# Designing a minibinder against a Chloroflexota DNA polymerase beta domain protein region

The target was a DNA polymerase, beta domain protein region from Chloroflexota, with this sequence: MDQGDVLRIRRLLRQRRETHRAHLRQEVERLTGCAAALGVQRVILFGSLARDEDGLTSDLDLLIVWDTPLDFLERTVELYRRFQPRVATDLLVYTPVEMTWMSQTPLVRLALQEGRVLYEA

The starting design was a 64-residue minibinder: MRRRDDDDDIDDRRVERRVRRTMRRFLKANGGDPAAFPGPPPSADPPDALDVILDRIKRILRRR

Predicted complex (target, then binder):
């Protein structure tokens, strides 16, 4: 294998990674738009994609702050129903009131520390 | 009609699996403590909290 073949293979792998990353970003934008249309207060991307550590099989992790009378399970089911994520996605959905104490839990604290705010009403 | 019923069942099973995975992951991250979920406290004779949560998810899906 000569040097020209090595460079060609590296370019193809880069193109595949960029194509996959573009699909992840398109899905993040779609889900953020769905959430905004529902009138949520915040959408926060966290996890490997927020840390720029995403691989080809990485999940999307979204923290959504939604002022709704639905309880925790009801709103979680509702958002999965409405959004129908096209990639593996974890949705954490809290009301603004719940965030006053959930922000102290390990998972949510980490999400707030490393997260990127994608939407804020 | 029959096709709509099949599609609804597939969608419901997909939603159930995704919510179940998220709840298990959340529970594990919080030391397996169901009190970490926001909501009312368990009753004086609480059932297995995860089983209650999973049963509740199924009931919510049937309310379509």
């Amino acid at each position: 294998m000569d040097q020209g073949d090595v460079l060609r293979i590296r370019r193809l792998l880069r193109q595949r990674r960029e194509t996959h990353r573009a699909h992840l970003r398109q899905e993040v934008e779609r889900l953020t738009g769905c959430a905004a249309a529902l009138g949520v207060q915040r959408v926060i991307l966290f996890g490997s994609l927020a840390r720029d550590e995403d691989g080809l099989t990485s999940d999307l992790d979204l923290l959504i702050v939604w002022d709704t009378p639905l309880d925790f399970l009801e709103r979680t089911v509702e958002l999965y129903r409405r959004f129908q994520p096209r990639v593996a996605t974890d949705l954490l959905v809290y009301t603004p009131v719940e965030m006053t104490w959930m922000s102290q839990t390990p998972l949510v604290r980490l999400a707030l520390q490393e997260g990127r705010v994608l939407y804020e009403a | 009609m029959r096709r709509r019923d099949d599609d609804d069942d597939i969608d419901d099973r997909r939603v159930e699996r995704r919510v179940r995975r998220t709840m298990r992951r959340f529970l594990k991250a919080n030391g397996g403590d169901p009190a970490a979920f926001p909501g009312p406290p368990p009753s004086a004779d609480p059932p297995d909290a995860l089983d209650v949560i999973l049963d509740r998810i199924k009931r919510i899906l049937r309310r379509r």

All structures and binding outcomes here were computed, not measured.

## The second helix and the connecting loop

In round 1, the I57M substitution compromised predicted affinity. Ile57, in the binder's second helix, only grazed target Leu73 and Val77, whereas methionine rested against both. However, binder Thr22 lost its hydrogen bond to target Asp90, and binder Phe26 left target Leu107. The longer side chain may have unsettled the neighbouring helix, and it was not kept.

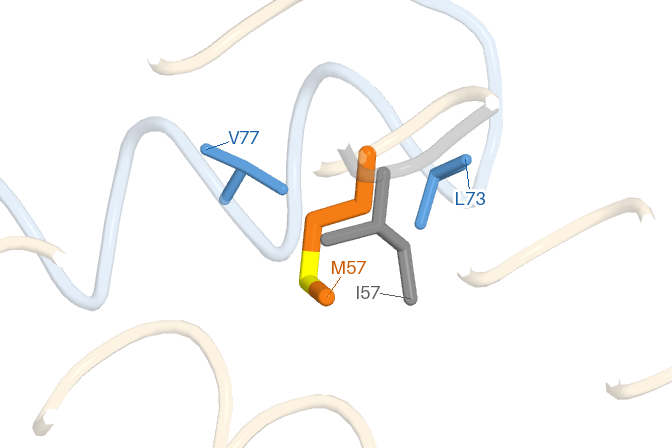
I57M beside target Leu73 and Val77, with the old side chain gray, the new one orange and target residues blue. In every panel, a dashed line is a polar contact in that particular model; the discussion ignores those that don't recur across predictions.

With I53V in place in round 2, the binder matched the working design in predicted affinity. Both side chains met target Leu73 from the second helix, suggesting that this hydrophobic contact did not need isoleucine's extra carbon. Ile53 stayed.

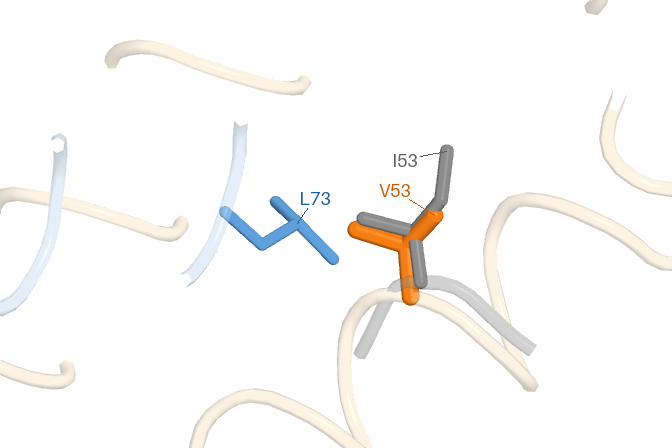
I53V beside target Leu73.

The A36I variant of round 3 was predicted to bind more tightly and became the working design. Ala36, in the connecting loop, had merely brushed target Met102, while Ile36 formed a backbone hydrogen bond to target Tyr94. Binder Phe26 also gained contact with target Phe46. An isoleucine side chain cannot hydrogen-bond, so its bulk probably helped by reseating the loop.

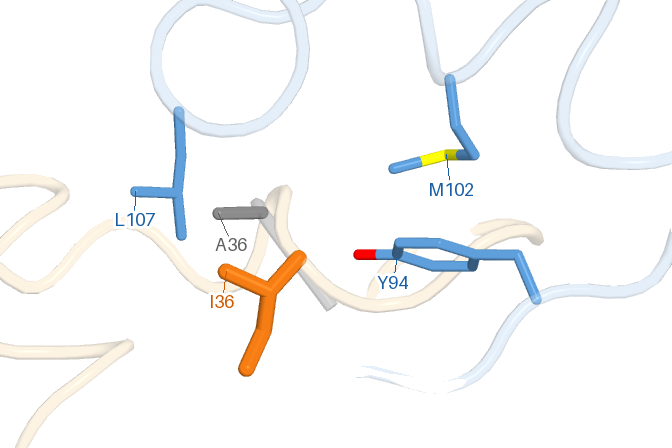
A36I near target Tyr94, Met102 and Leu107, with the old binder laid onto the new pose.

## Charged positions at the edges

In round 4, the predicted affinity of R25K stayed level with the working design. Arg25, in the first helix, formed salt bridges with target Asp59 and Asp90. Lysine kept them and also reached target Asp61, but binder Met23 lost contact with target Leu73. Either positive side chain apparently suited this acidic patch, and Arg25 stayed.

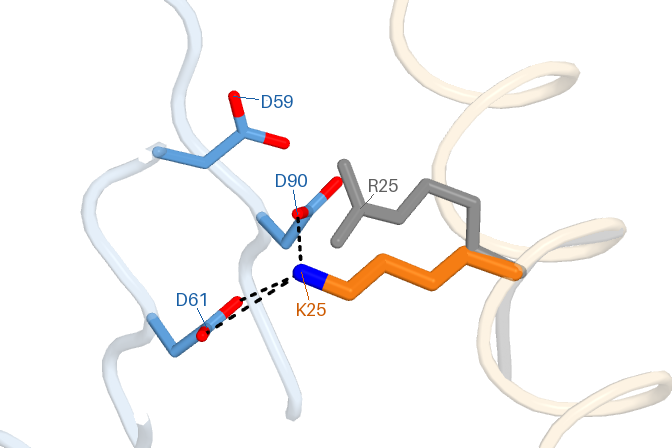
R25K beside target Asp59, Asp61 and Asp90.

Round 5 tested R64K, and predicted affinity was unaltered. The binder's terminal Arg64 lay close to the like charge of target Arg81, which lysine hardly reached. Any relief of repulsion was evidently too small to matter, and Arg64 remained.

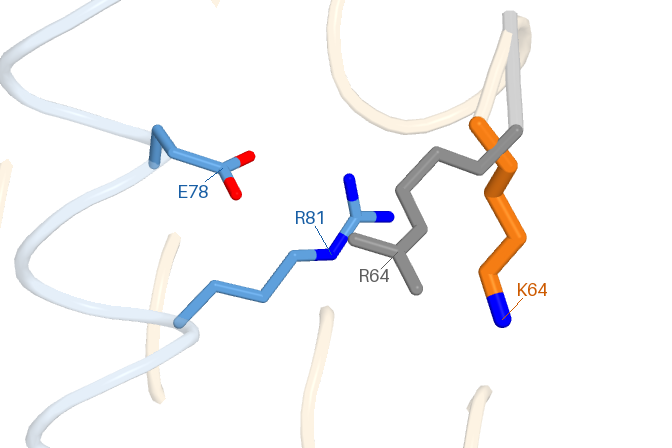
R64K near target Glu78 and Arg81.

## Position 18 and the helical faces

In round 6, R18I+M23L+R64E severely compromised predicted affinity and was discarded. In the first helix, Arg18 had lain against target Tyr80 and Pro85 and hydrogen-bonded to the Pro85 backbone, while Met23 met target Phe72 and Leu73. Isoleucine could not supply that bond, but the variant could not be placed reliably on the target, so the cause remained open.

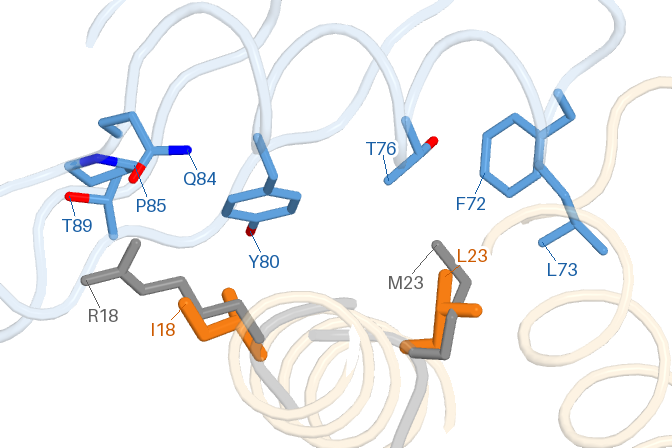
R18I and M23L near target Phe72, Leu73, Tyr80 and Pro85.

With R18N+I36M+L61E in round 7, the binder was predicted to underperform the working design, which was retained. The shorter Asn18 reached target Tyr80 but not Pro85, while Met36 preserved the backbone bond to target Tyr94. In the second helix, Glu61 gave up leucine's contact with target Val77 and its backbone bond to target Arg81. Despite its opposite charge, it formed no salt bridge with Arg81.

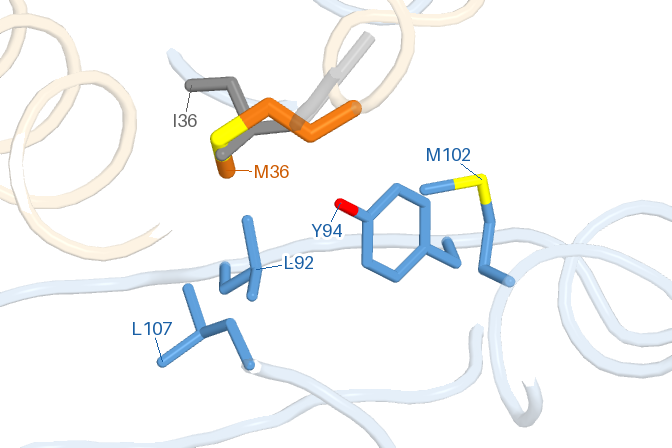
I36M near target Leu92, Tyr94, Met102 and Leu107.

The R18K+I57V+L61Y variant of round 8 was predicted to bind less tightly and was set aside. Lys18 traded target Pro85 for a hydrogen bond to the target's Thr89 backbone and a salt bridge with its Asp90, while binder Arg21 lost its salt bridges to Asp59 and Asp90. Position 57 shifted from target Val77 to Leu73, and Tyr61 found no stable partner. The new polar contacts apparently did not repay these losses.

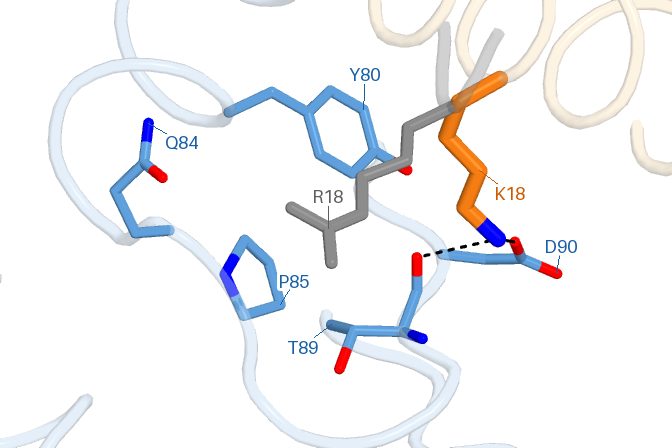
R18K near target Tyr80, Pro85, Thr89 and Asp90.

## Position 50 and the loop at position 38

In round 9, the predicted affinity of L50M rose above the working design, and the substitution was carried forward. Neither leucine nor methionine at this second-helix position touched the target consistently, so the contacts did not explain the gain.

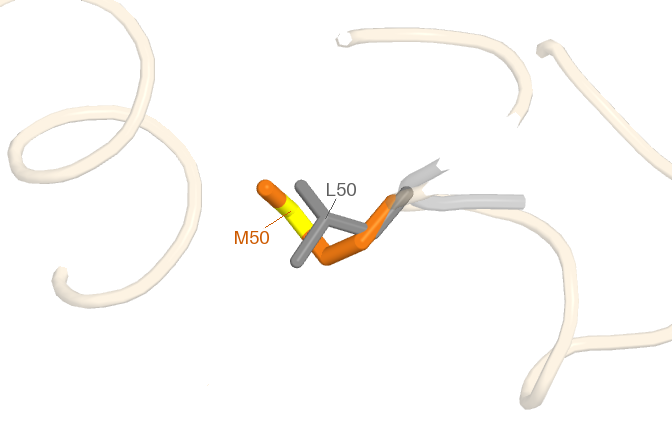
L50M, with no target residue close enough to be drawn.

Round 10 combined R4Q+R21Q+P38M, and predicted affinity was compromised. Position 4 had no lasting target contact either way, but neutral Gln21 lost arginine's salt bridge to target Asp59. In the loop, Pro38 had nestled among target Phe72, Tyr94, Glu98 and Met102, with a backbone bond to Trp101. Methionine touched Trp101 but lost that bond and the Phe72 contact. Either position could have been responsible, and nothing was kept.

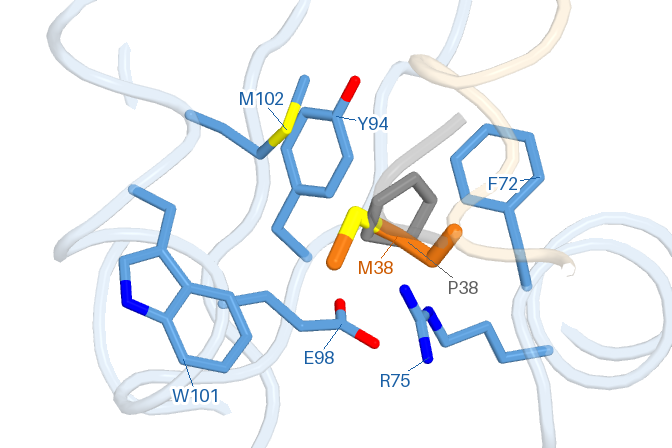
P38M among target Phe72, Tyr94, Glu98, Trp101 and Met102.

In round 11, R14K+T22S+P38R lowered predicted affinity and was also dropped. In the first helix, Lys14 lost arginine's hydrogen bond to target Gln84, and Ser22 kept threonine's bond to target Tyr80 but not the one to Asp90. Arg38 only skimmed the surface that proline had occupied. A long, charged side chain may have fitted this partly aromatic site less well than a compact ring.

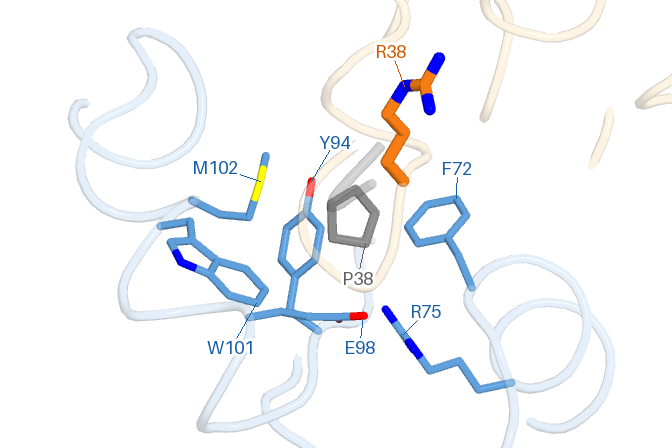
P38R near target Phe72, Tyr94, Glu98 and Trp101.

## The target helix around Val77

With V15I+A35I+I60L in round 12, the binder was predicted to fall far short of the working design, which stood. In the first helix, Ile15 kept valine's contact with target Arg81 but lost Tyr80, and nearby binder Arg18 came away from target Pro85. Ile35 in the loop gained a firmer contact with target Thr105, while Leu60 in the second helix lost target Val77. Extra bulk at position 15 may have displaced the first helix, although it was not tested alone.

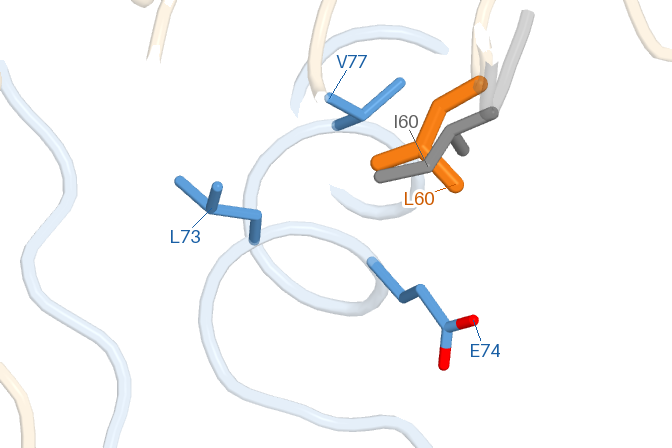
I60L beside target Leu73, Glu74 and Val77.

The D11E+P40I+I60T variant of round 13 was predicted to bind more tightly and became the working design. Asp11 in the first helix had scarcely reached target Gln84, but the longer glutamate hydrogen-bonded to it. The smaller Thr60 kept target Glu74 and Val77 while releasing Leu73, which Ile40 now met from the loop, unlike the proline before it. Together these changes seemed to outweigh losses that included the backbone bond from binder Pro38 to target Trp101.

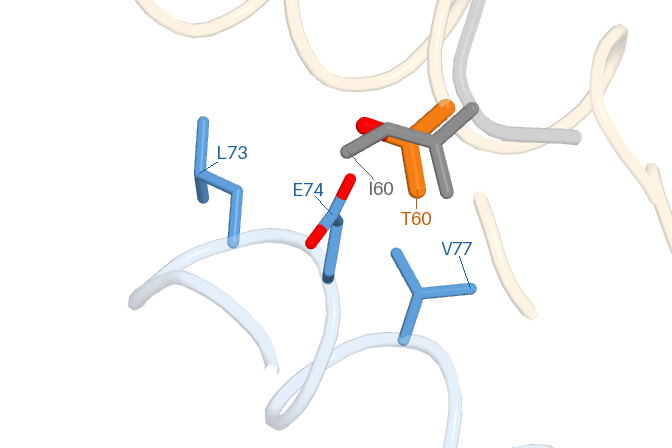
I60T beside target Leu73, Glu74 and Val77.

## The loop and first helix along the target's strands

In round 14, the predicted affinity of R18K+I36K+P38V sank far below the working design, and the set was discarded. Lys18 kept the bond to the target's Pro85 backbone but no longer lay against that residue. Lys36 lost isoleucine's backbone bond to target Tyr94 and its contact with Leu107, and Val38 retained only target Phe72. The loop's loosened hold on this largely nonpolar surface was a plausible cause.

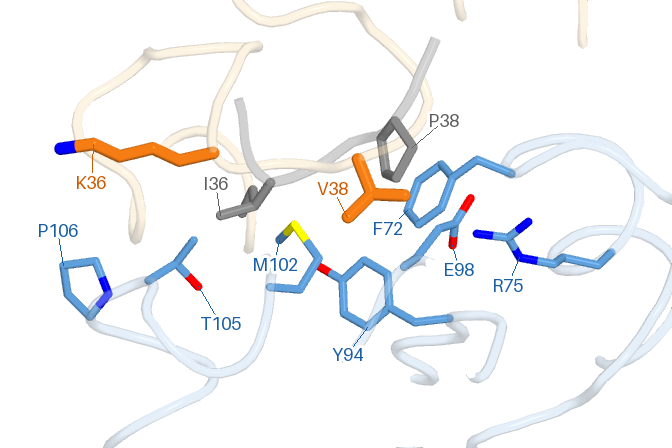
P38V and I36K near target Phe72, Tyr94, Glu98, Met102 and Thr105.

Round 15 combined T22A+R25K+I57V, which improved predicted affinity and was adopted. Ala22 still touched target Asp90, but gave up threonine's hydrogen bond to it and the contact with target Tyr80. Lys25 added target Asp61 to its salt bridges, and Val57 kept target Leu73. Binder Phe26 and Asn30 both engaged target Leu107, with Asn30 bonding to its backbone. Smaller side chains may have let the helices settle differently. R25K alone had been neutral in an earlier background, and no single substitution could be credited.

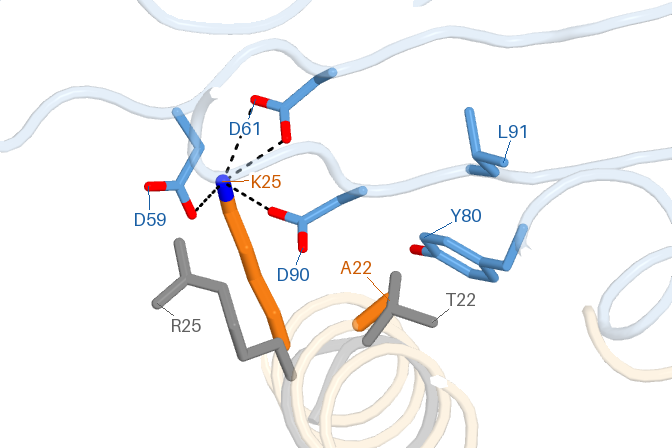
T22A and R25K near target Asp59, Asp61, Tyr80 and Asp90.

In round 16, V15I+M23L+F26L compromised predicted affinity and was not kept. Ile15 exchanged target Val77 and Tyr80 for Arg81, while Leu23 preserved methionine's contact with target Phe72. Leu26 still met target Phe46, Leu92 and Leu107, but lost Asp90 and Leu91, suggesting that it covered the site less fully than the aromatic ring had.

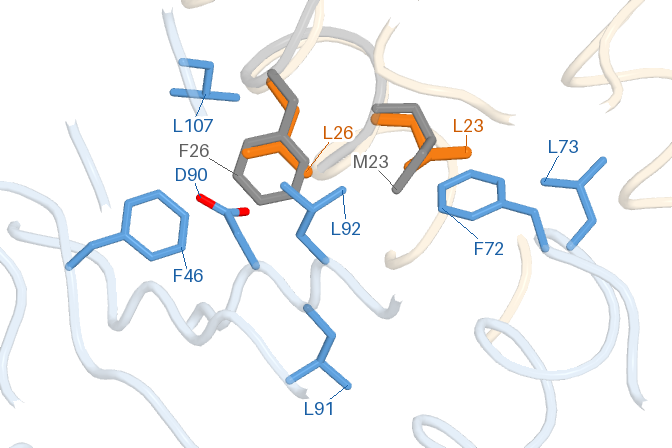
F26L and M23L near target Phe46, Phe72, Leu91, Leu92 and Leu107.

## What the target asks of a binder

The best design was the one from round 15, carrying D11E+T22A+R25K+A36I+P40I+L50M+I57V+I60T. It had a confidently modelled interface and was predicted to bind far better than the start.

Its sequence was: MRRRDDDDDIEDRRVERRVRRAMRKFLKANGGDPAIFPGIPPSADPPDAMDVILDRVKRTLRRR

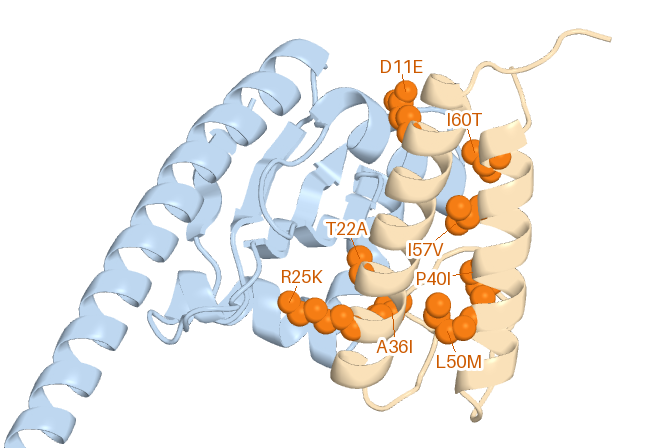
The final complex, with the target pale blue, the binder pale orange and side chains that differ from the start as orange spheres.

The predictions favored a hydrophobic centre, with binder Phe26 against target Phe46, Leu91, Leu92 and Leu107. In the loop they favored Ile36 by target Tyr94 and Leu107, and compact Pro38 by target Phe72 and Tyr94. Modestly sized side chains at binder positions 15, 19, 53, 57, 60 and 61 covered the target helix from Leu73 to Arg81.

Around this centre, the favored design placed positive residues at positions 21 and 25 against the target's aspartates, with a small residue at 22. Binder Arg18 held target Tyr80 and Pro85, Glu11 bonded to target Gln84, and Asp12 paired with target Arg81.

The predictions disfavored lengthening position 57 to methionine. They also went against every variant that replaced Val15, Arg18, Arg21, Met23, Phe26, Ile36, Pro38 or Leu61, although these changes always came in combinations and their separate costs remained uncertain.